# Reading a minibinder interface on a HEPN domain-containing protein

The surface this binder covers is a helix and the neighboring strands of a HEPN domain-containing protein from Cyanobacteriota. It mixes aromatic and aliphatic side chains with charged ones. The binder is a helical miniprotein of 81 residues. All structures and outcomes here are predicted by computation, and none is measured.

Target sequence, possibly one domain of the protein: MYSISKAALKEEVEKLAEKAFHQRLISGYGDGEFPNKYQIVYEGKPRHFSLEHARIFLEELMQW

Starting binder: QQQQQEEEELLGPGSISPNLFRRIVREAERIGEGEEAERLLREAQRARRRGDYRELRRYREELIRILPDYADIFEMVFPVR

Predicted starting complex, target first:
Amino acid sequence: MYSISKAALKEEVEKLAEKAFHQRLISGYGDGEFPNKYQIVYEGKPRHFSLEHARIFLEELMQW
Amino acid sequence: QQQQQEEEELLGPGSISPNLFRRIVREAERIGEGEEAERLLREAQRARRRGDYRELRRYREELIRILPDYADIFEMVFPVR
């Protein structure tokens, strides 16, 4: 809980991103060039989030 | 009958999810702003549904002031034109 694995969070984010991509909610996703940032291409623009905020964003997109 | 309409507005299109709503309020509670964040979120959702971008921008600015680390989330879920 406290030492929540960064790898576990990233795995969750990648699963969500893949789903959102297949649902055509985003047009790109993956590790960006910036450490600790995850890239999501949404509405034609690359966006850079922490893993936690990428998870929040993707969950939000997919609950609509 | 009108009281049900308000609840449906909060849950319909243009609303943020209950999980995100709860997370934002919880983060704001850590700095003593939980009630204000809850009010701002409800008002922002209503403004978004009405297409009232002047009010939406105002509420979004208040939310960003309370939780600046969440600015990226607020800009994505409460877009203005």
């Amino acid at each position: 809980m406290y030492s929540i694995s960064k790898a576990a969070l990233k795995e969750e984010v990648e699963k969500l991103a893949e789903k959102a991509f297949h649902q055509r909610l985003i047009s790109g996703y993956g590790d960006g060039e910036f450490p600790n940032k995850y890239q999501i291409v949404y509405e034609g623009k690359p966006r850079h989030f922490s893993l936690e905020h990428a998870r929040i964003f993707l969950e939000e997109l997919m609950q609509w | 009958q009108q009281q049900q309409q308000e609840e449906e507005e909060l849950l319909g299109p243009g609303s943020i999810s209950p999980n995100l709503f709860r997370r934002i309020v919880r983060e704001a509670e850590r700095i003593g702003e939980g009630e204000e964040a809850e009010r701002l979120l409800r008002e922002a959702q209503r403004a978004r549904r009405r297409g009232d971008y002047r009010e939406l921008r105002r509420y979004r600015e208040e939310l960003i002031r309370i939780l600046p680390d969440y600015a990226d989330i607020f800009e994505m879920v409460f877009p203005v034109r």

The target's helix presents H53, I56, F57, E59, E60 and L61, and its strands contribute Y42, R47 and F49. Each mutant is built on the working design, meaning the best so far, and compared with it.

## A37V

Binder A37 sits in helix 2 and makes no lasting contact with the target. Valine here is expected to hurt, so alanine stays. V37 makes no lasting contact either, and the interface offers no explanation. One possibility is that a β-branched residue suits the helix less well.

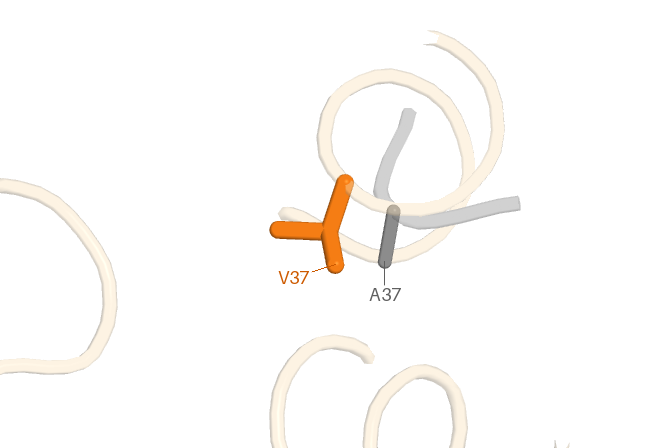
A37V, with the old side chain gray and the new one orange; target residues, blue in close-ups, are too distant to appear. The close-ups each come from a single predicted structure, whose polar contacts are dashed; the description keeps to bonds found in a majority of the models.

## Y70W

Binder Y70, in a loop, rests against target H53 and I56. Tryptophan is expected to make little difference and is not kept. It meets the same two residues, so the larger ring seems to do the same job.

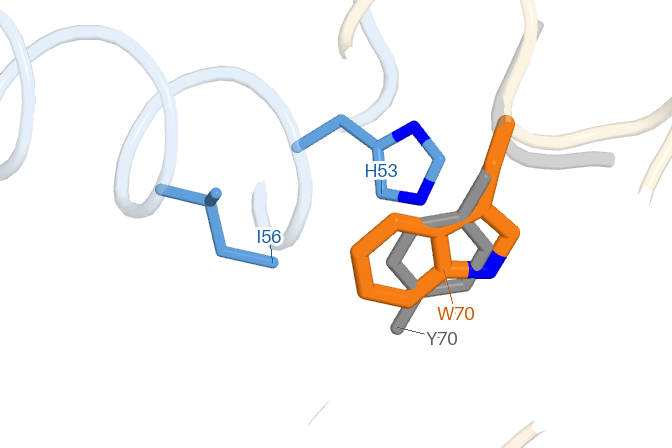
Y70W beside target H53 and I56.

## D69S

Binder loop residue D69 only grazes target H53. With serine the prediction is essentially unchanged, and D69 remains. S69 grazes H53 too, suggesting that the charge matters little here.

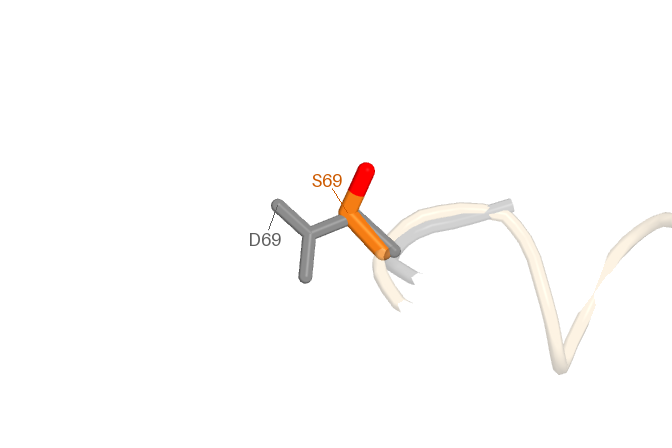
D69S, with no target residue near enough to draw.

## M76Q

Binder M76, in helix 4, lies against target Y42, R47 and F57. The mutation is expected to hurt, and methionine is retained. The mutant cannot be placed reliably on the target, so its contacts are unknown. A polar amide is probably a poor substitute for a hydrophobic chain between aromatic rings.

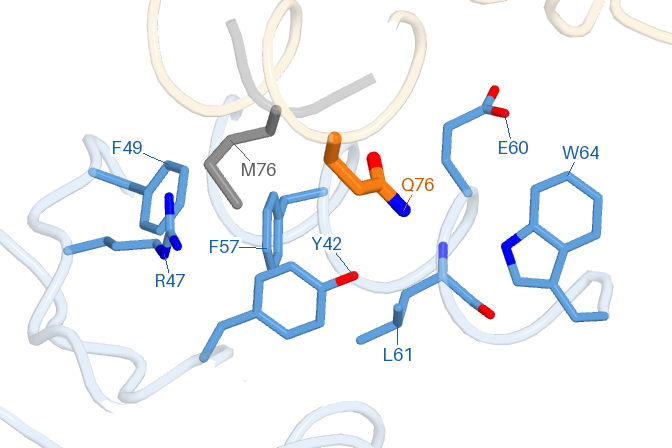
M76Q among target residues including Y42, R47 and F57.

## R23E

Binder R23, in helix 1, forms a salt bridge with target E52 and touches I56, while lying near the target's positive R55. Reversing its charge is expected to help greatly, and E23 enters the working design.

E23 keeps the I56 contact, loses the bridge, and the binder shifts. Binder D72 trades its hydrogen bond to target H53 for packing and a salt bridge with R47, and binder I73 moves from target H53 to F57. Relief of the repulsion from R55, together with this new seating, plausibly outweighs the lost bridge.

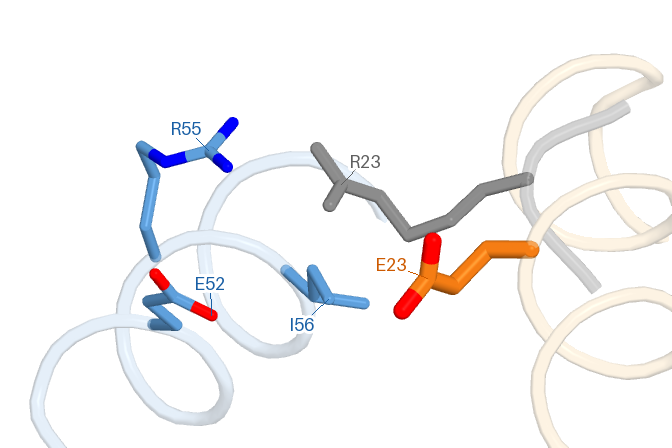
R23E with target E52, R55 and I56.

## N19K and E23N

In binder helix 1, N19 has no steady partner on the target, while E23 leans on target I56. The pair is expected to help, and both mutations are carried forward. K19 forms a salt bridge with target E59, and N23 just brushes I56. The new charge pair is a likely reason, though this mutant alone cannot separate the two changes.

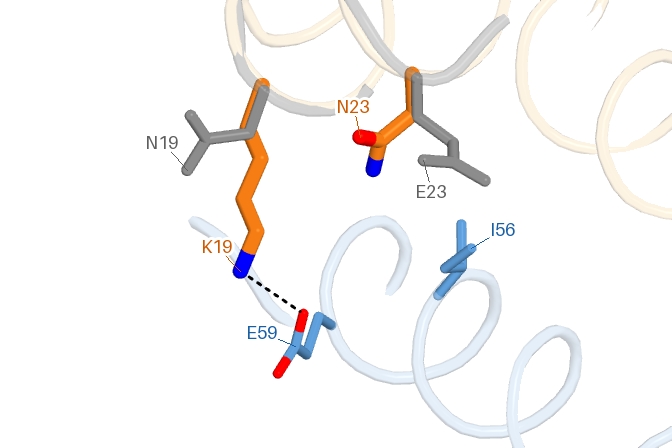
N19K and E23N with target I56 and E59.

## Y53K

Binder Y53 belongs to helix 3 and has no persistent target contact. Lysine is predicted to be neutral and is not adopted. It also stays out of the interface, which probably explains the indifference.

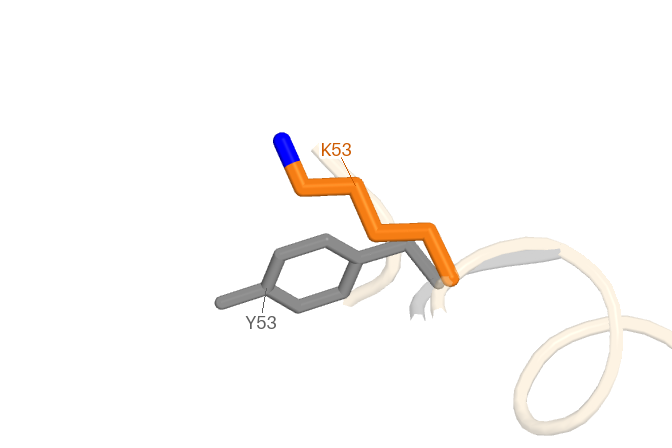
Binder mutation Y53K, with no target residue close enough to show.

## I16P and M76F

Binder loop residue I16 grazes target E60, and binder M76 now nestles against target Y42, F57, E60 and L61. Together the mutations are expected to hurt badly, and neither is kept.

P16 and F76 preserve those contacts, but binder D72 and E75 both lose their salt bridges to target R47. Binder D72 and I73 pick up target H53, and binder L20 picks up I56. A rigid ring might push helix 4 out of position, or proline might distort the loop; this mutant cannot tell us which.

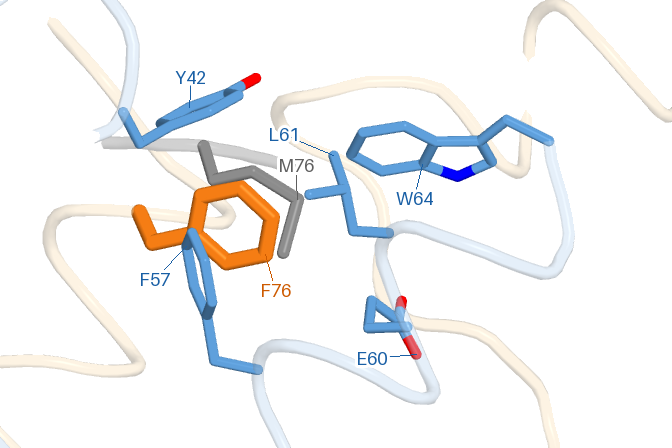
M76F with target Y42, F57, E60, L61 and W64.

## L11P and Y70W

Both positions are in binder loops: L11 has no steady target contact, and Y70 now rests only on target H53. The combination is expected neither to help nor to hurt, so the working design stands. P11 finds no partner. W70 packs against target H53 and I56 and hydrogen-bonds to H53, which binder I73 also reaches. Extra contacts need not improve a design.

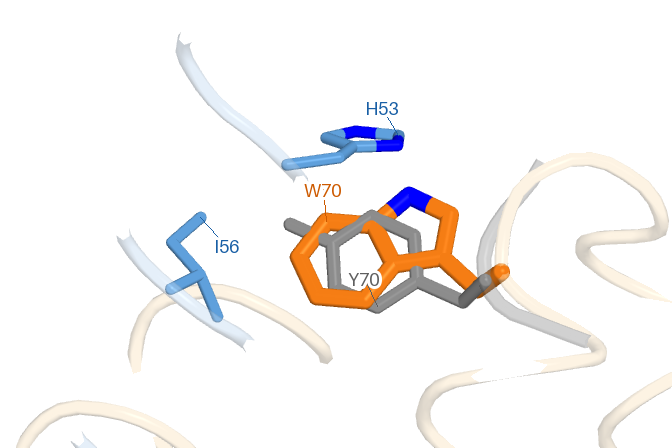
Y70W next to target H53 and I56.

## L11P

Here binder L11, with no lasting hold on the target, is mutated alone. No real change is predicted, and leucine stays. P11 likewise makes no steady contact, and the loop appears to tolerate a stiffer backbone.

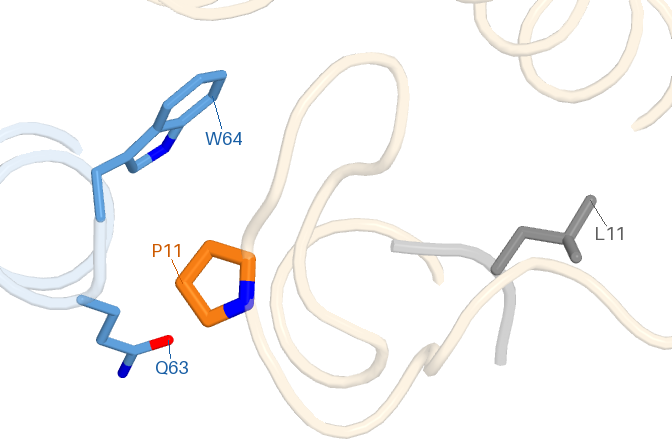
L11P near target Q63 and W64, with the old binder laid onto the new pose.

## L11P and I16P

Prolines replace binder L11, which lacks a steady contact, and I16, which skims target E60. The expected effect is negligible, and neither is retained.

P16 still skims E60, while P11 brushes target E60, Q63 and W64. Binder P13 and M76 gain contact with W64, and binder V77 loses E60. Since I16P is tolerated here, M76F becomes the likelier cause of the earlier large setback, although it is not tested alone.

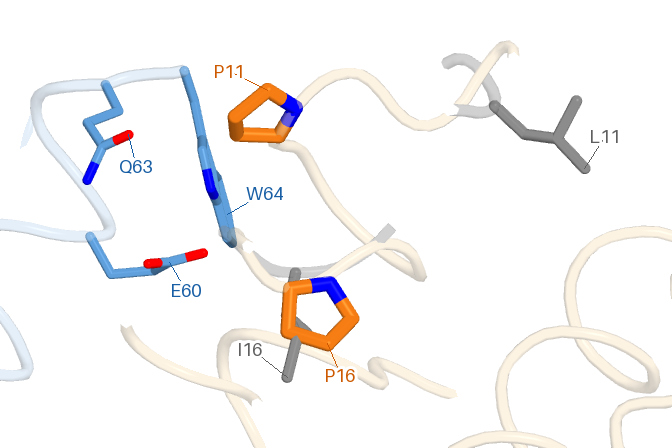
L11P and I16P near target E60, Q63 and W64, with the old binder overlaid on the new pose.

## Y70W with K19 and N23 in place

Binder Y70, lying against target H53, is now the only residue changed. The prediction holds level, so tyrosine remains. W70 again adds a hydrogen bond to H53 and contact with target I56, and binder I73 meets H53. The contacts do not explain why these additions bring no gain.

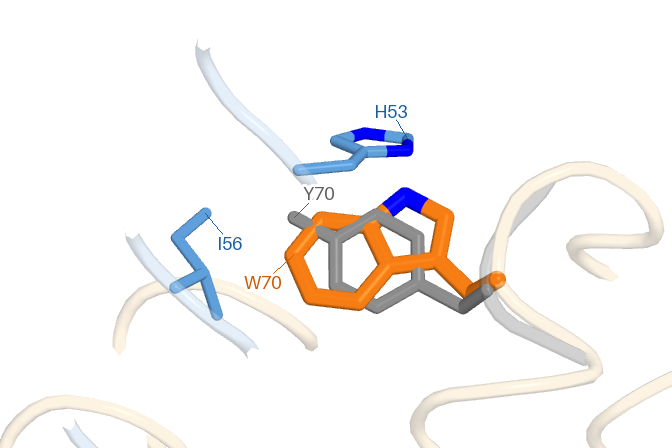
Y70W alongside target H53 and I56.

## S15N

Binder S15 is a loop residue without a regular target partner. Asparagine is expected to leave things much as they are and is not taken up. It finds no partner either, so the two small polar residues seem interchangeable here.

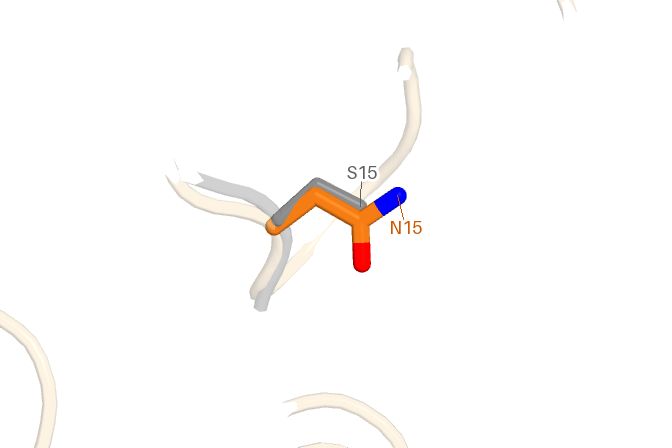
S15N, with no target residue within drawing range.

## D72Q

Binder D72, in helix 4, packs against target R47 and F49 and forms a salt bridge with R47. Swapping it for glutamine is expected to hurt, so aspartate stays. Q72 still touches both residues, and binder I73 gains target H53, but the bridge is gone. With the packing preserved, the missing negative charge is the likely cause.

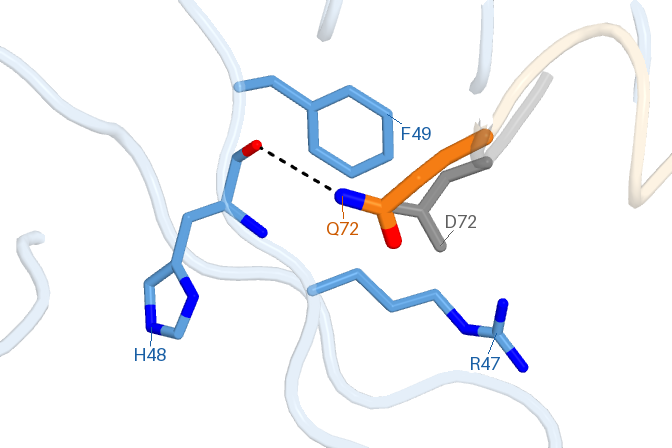
D72Q with target R47, H48 and F49.

## N23E and Y70W

Binder N23 lightly touches target I56, and binder Y70 sits on target H53. This pair is predicted to be about even with the working design, which is retained. E23 packs against I56, W70 contacts I56 and hydrogen-bonds to H53, and binder I73 again reaches H53.

Because Y70W alone is neutral, glutamate and asparagine appear equally acceptable at position 23. That points to N19K as the source of the earlier paired gain.

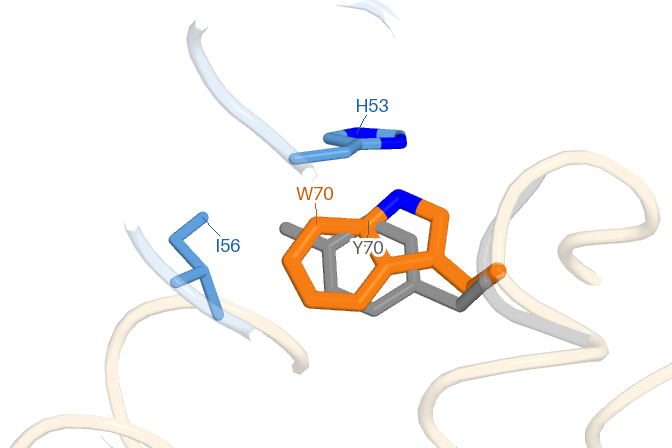
Y70W shown with target H53 and I56.

## E35R and Y70W

Binder E35, in helix 2, has no steady target contact, while binder Y70 touches target H53. Neither benefit nor harm is expected, and both mutations are dropped. R35 stays clear of the interface, and W70 and I73 repeat their added contacts. The reversed charge is probably too far from the target to matter.

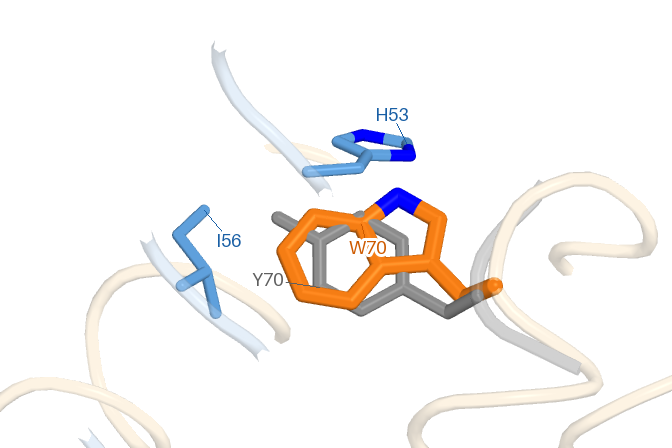
Y70W against target H53 and I56.

## S17R

Binder loop residue S17 hydrogen-bonds to target E60 through both backbone and side chain. Arginine is expected to hurt, and serine is kept. R17 preserves the backbone bond, lies along target E60 and Q63, and hydrogen-bonds to Q63. It forms no salt bridge with E60, however, and its new contacts apparently fail to replace serine's short hydrogen bond.

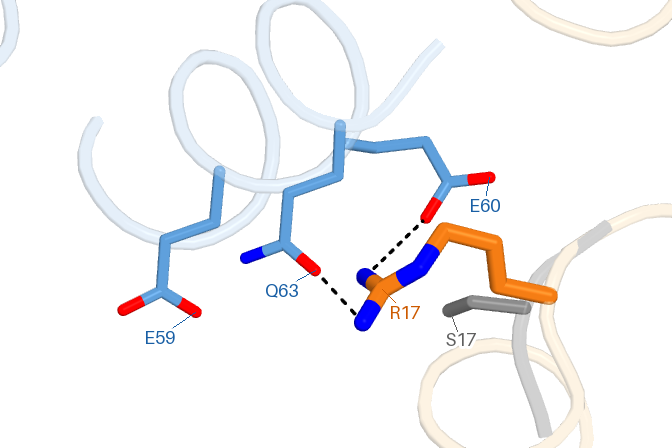
S17R with target E59, E60 and Q63.

## The resulting design

The best design carries N19K and R23N, the latter reached by way of R23E. Together these changes are expected to help greatly relative to the start, and the interface is predicted with confidence.

Final binder: QQQQQEEEELLGPGSISPKLFRNIVREAERIGEGEEAERLLREAQRARRRGDYRELRRYREELIRILPDYADIFEMVFPVR

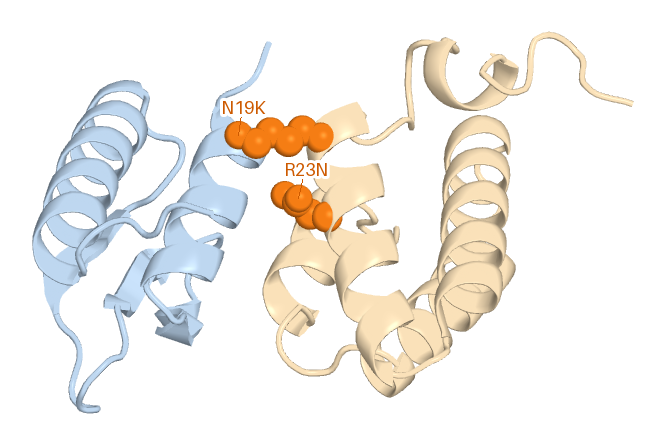
The final complex, with the target pale blue, the binder pale orange and the side chains that differ from the start as orange spheres.

## What this target wants from a binder

The predictions favor a hydrophobic center supplied by binder helix 4, with I73 on target I56 and F57, and M76 among target Y42, F57, E60 and L61. Flexible, nonpolar methionine is preferred at position 76 over glutamine, and probably over phenylalanine. Beside this center, either tyrosine or tryptophan at binder position 70 can cover target H53.

Around the rim, they favor matched polar groups. Acidic binder residues D72 and E75 pair with target R47, and binder K19 pairs with target E59. The binder's small S17 hydrogen-bonds to target E60, against which binder L20 and V77 also pack. The roles of L20, I73, E75 and V77 rest on modelled contacts alone, since none is mutated.

The predictions argue against arginine at binder position 23, near target R55, where glutamate or asparagine serves better. They also disfavor neutral glutamine at 72, bulky arginine at 17 and, away from the interface, valine at 37.